# Designing a nanobody against a phage tail assembly chaperone

A tryptophan on a helix is the most distinctive residue of this site on the phage tail assembly chaperone protein (E, or 41 or 14) from Aureimonas phyllosphaerae. The site also includes leucines, valines, a strand and an acidic loop.

Target sequence: MRIDFTRTLQSINGVPLALEVNEDGTVKTPATLGSVATTAVMAPRVVNGETQAASGPEALRALSLSLRIYEATEPLEITAEDVVYLKERIAEHWTLPIVVGRAWQMLEGA

Starting nanobody: EVQLVESGGGLVQAGGSLRLSCAASGFTFSSANFYWYRQAPGKEREWVAAIKSSGSTKYADSVKGRFTISRDNSKNTVYLQMNSLKPEDTAVYYCNVVFSLSKDLLEAYWGQGTQVTVSS

This is the structural model for those sequences.
Amino acid sequence: MRIDFTRTLQSINGVPLALEVNEDGTVKTPATLGSVATTAVMAPRVVNGETQAASGPEALRALSLSLRIYEATEPLEITAEDVVYLKERIAEHWTLPIVVGRAWQMLEGA
Amino acid sequence: EVQLVESGGGLVQAGGSLRLSCAASGFTFSSANFYWYRQAPGKEREWVAAIKSSGSTKYADSVKGRFTISRDNSKNTVYLQMNSLKPEDTAVYYCNVVFSLSKDLLEAYWGQGTQVTVSS
């Protein structure tokens, strides 16, 4: 599946979401599918209120995928298994319908 | 639905005053940061003033001492009091808000703008 991780996430009214703004309110770090995805997979997982240590294989997967996403300037080929993984991690980390819904639409090719 | 509605613009002679209002809805007003920007014809939009949720204010050098930004949390409204207006203050003035959707995510909205024209 080819996914464009540079796409920005928009609110319902079409205003871009931001991860960070400057003191004057201008966007410093836009929320893109890539930034939302990499933030999610690199965050600690929390289960039943407890932070989980990442296994070596999990850490390698998250890092490898994050590096590919970070470097991508064109649509990136990823496996269906990685799409499912990204969707799960994004929903776990962000939880907000506007973020999760926008990201899932993009990961499903919308 | 988030809405920002600017009002209070118009034609005023140099040396005069205007008060702009930005009525806000659709988010928690008291926790948001507000900004005034302006855009003159043929120029880039420029920042004018900011007021944080804490009440802390900042101003562009070109308006310090003449403009005052304020907020009224009970009316969900931000104001820009503009005194000693000059022809170079002529612009469309925009209200802009930034608020937190979550700890790590910010959302920004722009109003449609209100025209201020300062004649000599």
């Amino acid at each position: 599946m080819r996914i464009d991780f540079t796409r920005t996430l928009q609110s319902i009214n079409g205003v871009p979401l931001a991860l960070e703004v400057n003191e004057d309110g201008t966007v410093k770090t836009p929320a893109t599918l890539g930034s939302v995805a990499t933030t999610a997979v690199m965050a600690p997982r929390v289960v039943n209120g407890e932070t989980q240590a990442a296994s070596g294989p999990e850490a390698l997967r998250a890092l490898s995928l994050s590096l590919r996403i970070y470097e991508a300037t064109e649509p990136l080929e990823i496996t269906a298994e990685d799409v499912v993984y990204l969707k799960e991690r994004i929903a776990e980390h962000w939880t907000l319908p506007i973020v999760v819904g926008r990201a899932w639409q993009m990961l499903e090719g919308a | 639905e988030v809405q920002l509605v600017e009002s209070g613009g118009g034609l005023v002679q140099a040396g005069g005053s205007l008060r702009l209002s930005c009525a806000a809805s659709g988010f928690t007003f008291s926790s948001a940061n507000f900004y005034w920007y302006r855009q003159a014809p043929g120029k880039e939009r420029e920042w004018v003033a900011a007021i944080k949720s804490s009440g802390s204010t900042k101003y562009a050098d070109s308006v310090k001492g003449r403009f005052t930004i304020s907020r009224d949390n009970s009316k969900n409204t931000v104001y820009l009091q503009m005194n000693s207006l000059k022809p170079e203050d002529t612009a469309v003035y925009y209200c802009n808000v930034v608020f937190s959707l979550s700890k790590d995510l910010l959302e920004a909205y722009w109003g449609q703008g209100t025209q201020v024209t300062v004649s000599s």

All structures and outcomes here come from computation, and none has been measured. Residues are numbered sequentially along each chain, without an antibody scheme.

## Trial 1

The starting nanobody cannot be placed reliably on the target. What follows from changing its Leu105 to Phe, in the CDR3 loop?

This substitution is expected to enhance affinity and is kept. Phe105 settles against target Leu17, Leu19, Ala31, Val36, Trp94 and Val99. The larger ring probably fills this hydrophobic pocket well enough to anchor the loop.

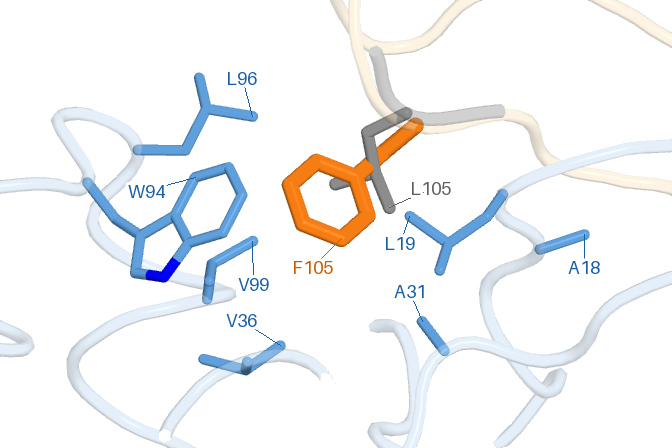
Leu105 to Phe, with the old side chain gray, the new one orange, and target residues including Leu19, Trp94 and Val99 blue. In every panel, a dashed line is a polar contact in that particular model; the discussion ignores those that don't recur across predictions.

## Trial 2

In CDR2, Lys58 forms a salt bridge with target Glu23. What does Lys58 to Arg do?

Predicted affinity stays about the same, so lysine remains. Arginine, also positively charged, makes the same bridge.

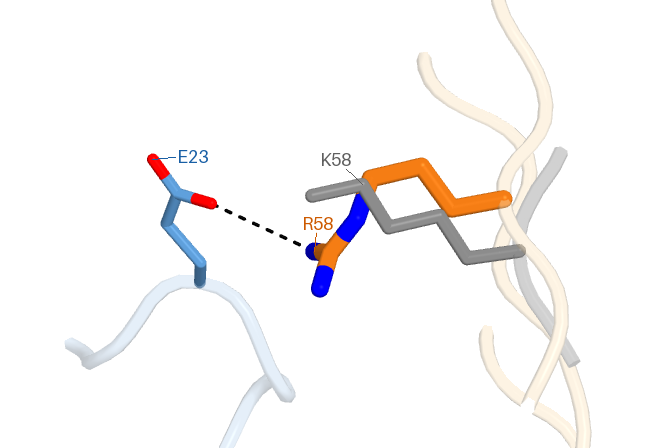
Lys58 to Arg beside target Glu23.

## Trial 3

Tyr35 in CDR1 lies against target Asp24 and Gly25. In CDR3, Asp104 touches target Trp94, while Tyr109 touches target Asn13 and Val15, hydrogen bonding to the former. How do Tyr35 to Gly, Asp104 to Ser and Tyr109 to Leu fare together?

They are expected to reduce affinity greatly and are discarded. No dependable binding arrangement emerges. Losing two aromatic rings may matter, but the individual effects cannot be separated.

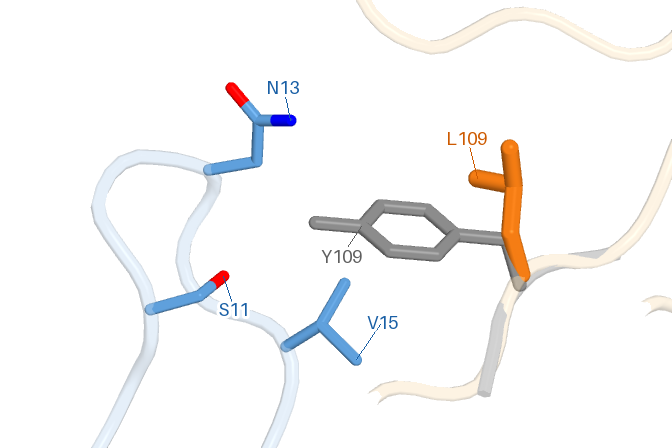
Tyr109 to Leu, laid onto the earlier design's pose, near target Ser11, Asn13 and Val15.

## Trial 4

In CDR3, Leu101 contacts target Leu17 and Leu96. Binder Leu106 contacts target Ala18, Glu20 and Val21, sharing a backbone hydrogen bond with Ala18. What about Leu101 to Ile with Leu106 to Phe?

Enhanced affinity is expected, and both join the best design so far. Ile101 keeps the same partners, while Phe106 keeps the hydrogen bond and exchanges Glu20 for Leu19. More hydrophobic packing along the strand may help, though neither substitution is tested alone.

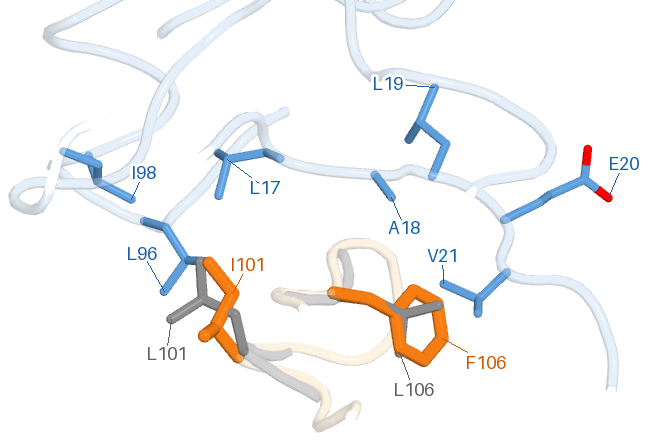
Leu101 to Ile and Leu106 to Phe, with target Leu17 through Val21, Leu96 and Ile98.

## Trial 5

Binder Asp104 rests against target Trp94. What is the effect of Asp104 to Ile?

A large reduction in affinity is expected, so aspartate stays. Isoleucine still touches Trp94, and the contacts do not explain the loss.

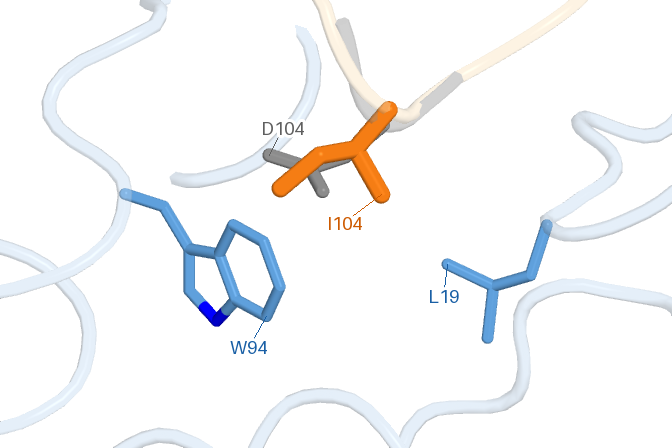
Asp104 to Ile near target Leu19 and Trp94.

## Trial 6

In CDR3, Asn96 grazes target Asp24 and Gly25, Glu107 meets target Ser11 and Leu17, and Tyr109 hydrogen bonds to target Asn13 and touches Val15. What happens with Asn96 to Gln, Glu107 to Tyr and Tyr109 to Arg?

The set is expected to reduce affinity sharply and is dropped. The nanobody's placement becomes uncertain, perhaps because the altered sizes and charges disturb CDR3.

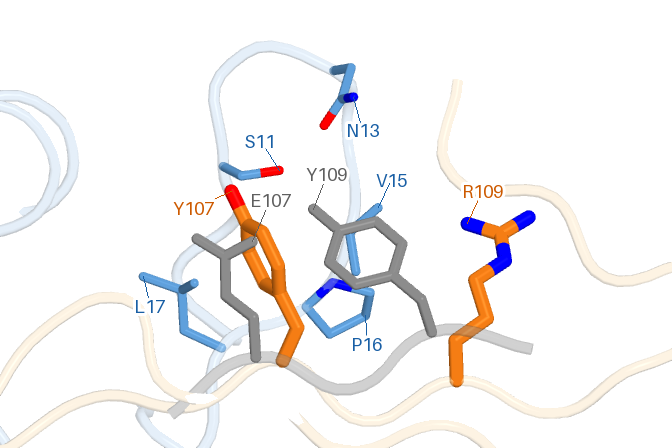
Glu107 to Tyr and Tyr109 to Arg near target Ser11, Asn13, Val15 and Leu17.

## Trial 7

Binder Phe105 occupies the target pocket that includes Leu17, Leu19 and Trp94. What does reverting Phe105 to Leu do?

Predicted affinity falls steeply, so phenylalanine is retained. Leucine reaches only Leu17. Binder Ile101 also loses target Leu17, and binder Asp104 loses Trp94, suggesting that the ring holds its neighbours in place.

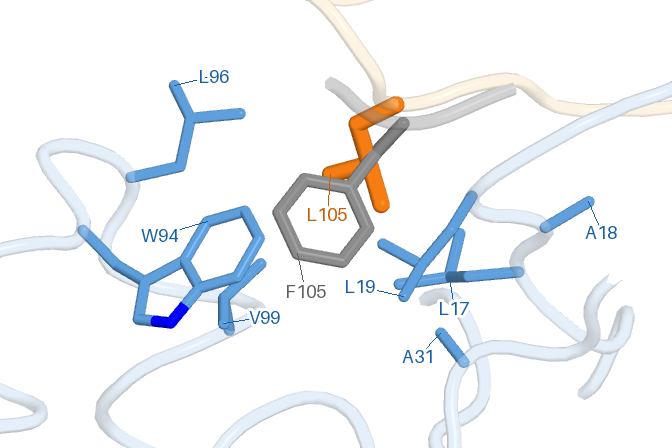
Phe105 to Leu among target Leu17, Leu19, Ala31, Trp94 and Val99.

## Trial 8

Binder Lys58 pairs with target Glu23. What if the charge is reversed by Lys58 to Glu?

Affinity is expected to be essentially unchanged, and lysine stays. Glutamate makes no lasting target contact, so this salt bridge appears dispensable.

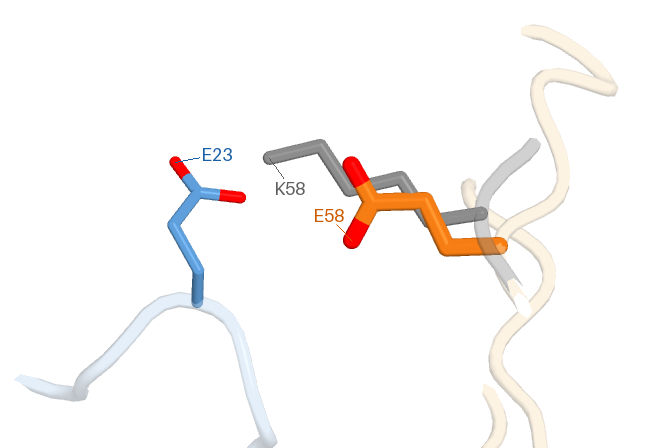
Lys58 to Glu with target Glu23.

## Trial 9

Binder Tyr35 sits against target Asp24 and Gly25. How does Tyr35 to Phe compare?

It makes little difference to predicted affinity and is not adopted. Phenylalanine touches the same residues, implying that the hydroxyl contributes little.

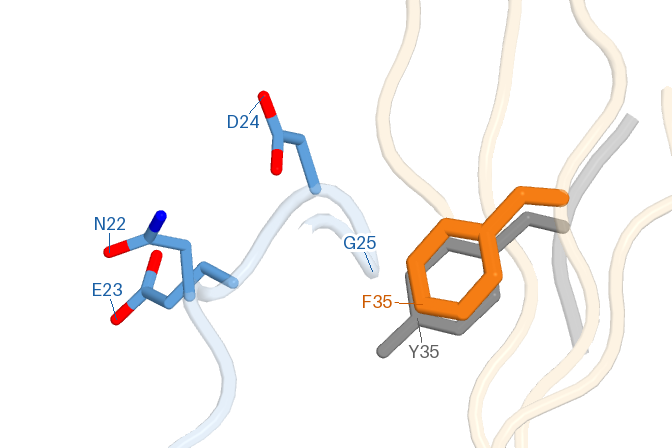
Tyr35 to Phe beside target Asn22 through Gly25.

## Trial 10

Binder Tyr35 contacts the target's acidic loop, and Val98 in CDR3 contacts target Val21 and Gly25. What comes of Tyr35 to Arg with Val98 to Ile?

Greatly reduced affinity is expected, and neither is kept. The complex can no longer be modelled with confidence. Despite its complementary charge, arginine may replace the ring poorly, or isoleucine may crowd the loop.

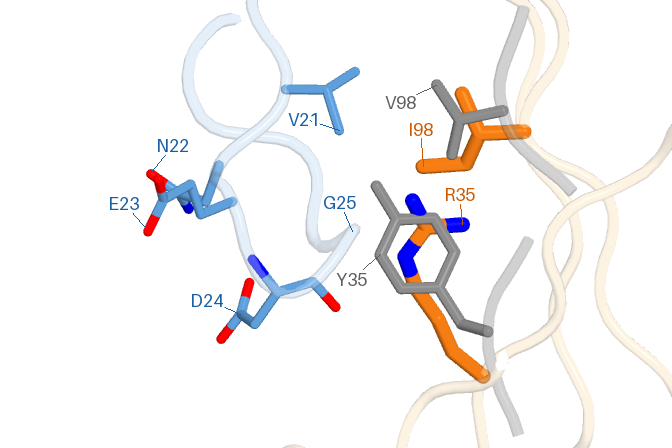
Tyr35 to Arg and Val98 to Ile near target Val21 through Gly25.

## Trial 11

Binder Asp104 touches target Trp94, binder Glu107 meets target Ser11 and Leu17, and binder Ala108 brushes target Val15. What do Asp104 to Ile, Glu107 to Gly and Ala108 to Gly do together?

The combination is expected to enhance affinity and becomes the best design so far. The nanobody shifts, and Ile104 now nestles among target Leu17, Trp94, Leu96 and Val99. The Gly107 backbone hydrogen bonds to target Asn13, while Gly108 lightly contacts Asn13 and Val15.

Binder Phe105 leaves target Ala31 and gains Ala18 and Glu20, with a backbone hydrogen bond to Ala18. Binder Val98 and Ile101 lose target Val21 and Leu17, respectively. Since Asp104 to Ile alone is unfavorable, the glycines may let the loop bend so that isoleucine can be buried.

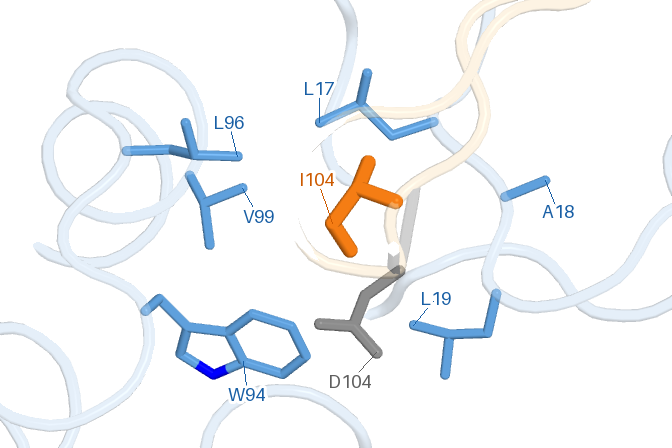
Asp104 to Ile among target Leu17, Trp94, Leu96 and Val99.

## Trial 12

Binder Ile101 now touches target Leu96, binder Phe106 lies on target Leu17 and Ile98, and binder Gly108 skims target Asn13 and Val15. What about Ile101 to Glu, Phe106 to Ala and Gly108 to Gln?

These are expected to reduce affinity severely and are set aside. No reliable placement is found. Lost hydrophobic packing and a stiffer loop are both plausible causes.

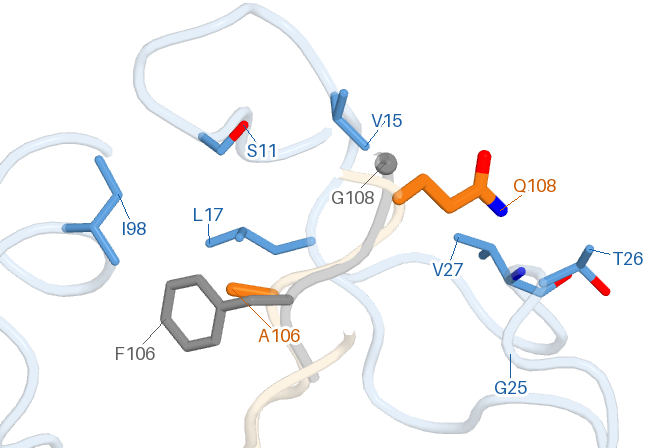
Phe106 to Ala and Gly108 to Gln near target Val15, Leu17 and Ile98.

## Trial 13

Phe99 in CDR3 has no consistent target contact. Does Phe99 to Tyr matter?

Expected affinity holds about level, and phenylalanine remains. Tyrosine also finds no steady partner, which probably explains the tolerance.

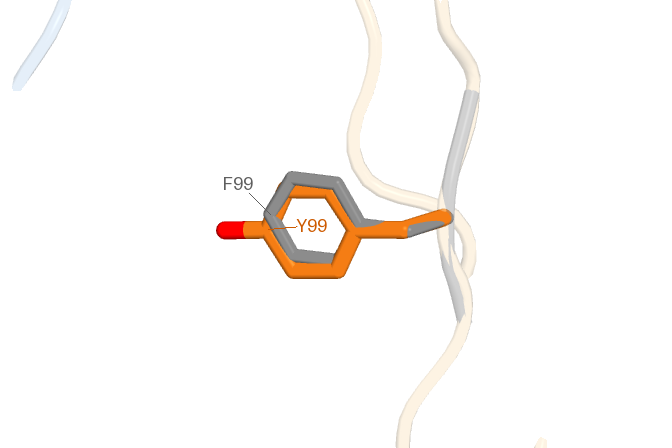
Phe99 to Tyr, with no target residue close enough to draw.

## Trial 14

Binder Ile104 sits in the pocket at target Trp94, and binder Phe106 covers target Leu17 and Ile98. What results from Ile104 to Asp with Phe106 to Leu?

A large drop in affinity is predicted, so both are rejected. The binding arrangement becomes uncertain. The shifted loop may now force aspartate into hydrophobic surroundings, although losing the ring could also contribute.

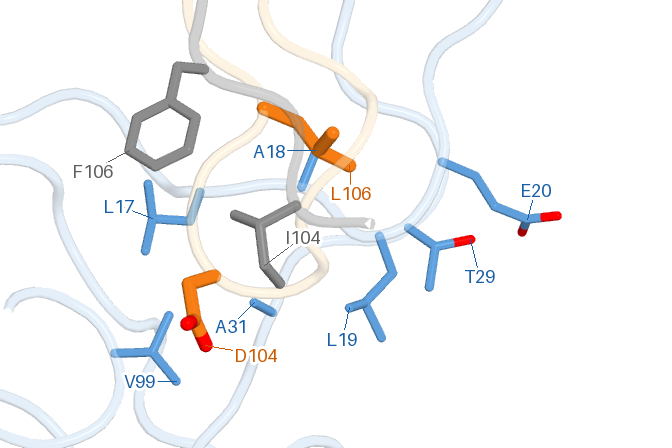
Ile104 to Asp and Phe106 to Leu, laid onto the earlier design's pose, near target Leu17, Leu19 and Val99.

## Trial 15

Binder Ile101 leans on target Leu96. How does the smaller side chain of Ile101 to Val fare?

No appreciable change in affinity is expected, and isoleucine stays. Valine still reaches Leu96, so the extra carbon seems unnecessary.

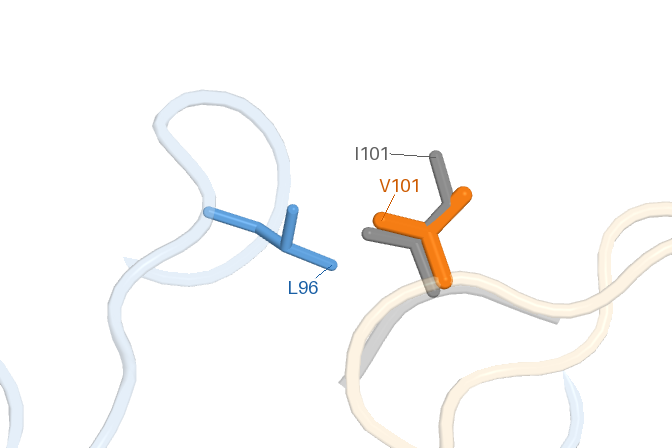
Ile101 to Val beside target Leu96.

## Trial 16

Binder Ile104 contacts target Leu17, Trp94, Leu96 and Val99. What does Ile104 to Arg bring?

It is expected to reduce affinity greatly and is discarded. The nanobody has no convincing placement, probably because a long, charged side chain suits this nonpolar pocket poorly.

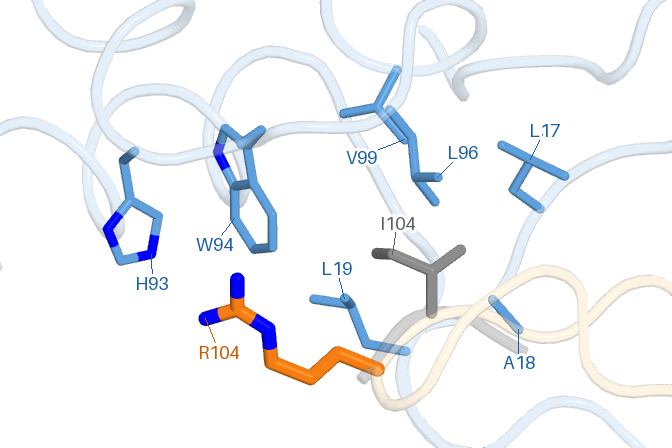
Ile104 to Arg among target Leu17, His93, Trp94, Leu96 and Val99.

## What the predictions favor

The best design overall comes from trial 11: EVQLVESGGGLVQAGGSLRLSCAASGFTFSSANFYWYRQAPGKEREWVAAIKSSGSTKYADSVKGRFTISRDNSKNTVYLQMNSLKPEDTAVYYCNVVFSISKIFFGGYWGQGTQVTVSS

It carries Leu101 to Ile, Asp104 to Ile, Leu105 to Phe, Leu106 to Phe, Glu107 to Gly and Ala108 to Gly. Together they are expected to enhance affinity greatly over the start, with moderate confidence in the modelled interface.

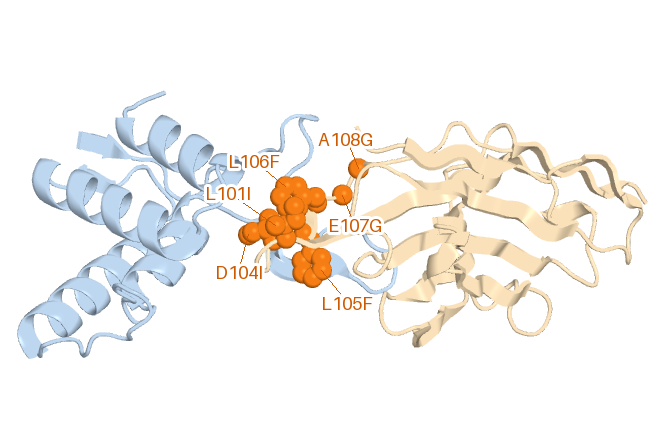
The final complex, with the target pale blue, the binder pale orange and side chains that differ from the start as orange spheres.

The predictions favor a hydrophobic CDR3. Ile104 fills the pocket at target Trp94, Phe105 follows the target strand and bonds to its Ala18 backbone, and Phe106 covers target Leu17 and Ile98. Isoleucine or valine suits binder position 101, which joins Ser102 against target Leu96. Glycines at 107 and 108 appear to permit this arrangement, with binder Gly107 and Tyr109 meeting target Asn13.

At the target's acidic loop, either tyrosine or phenylalanine serves at binder position 35. Framework Tyr37 hydrogen bonds to the backbone of target Asp24, framework Trp47 rests on that residue, and binder Lys52 forms a salt bridge with target Glu23, though these three are untested. The charge at binder position 58 seems to matter little.

The predictions argue against shrinking Phe105 to leucine, introducing Ile104 without the accompanying glycines, or placing a charge at 104 once it faces the pocket. Combinations that strip aromatic rings from binder positions 35, 106 or 109 are also best avoided.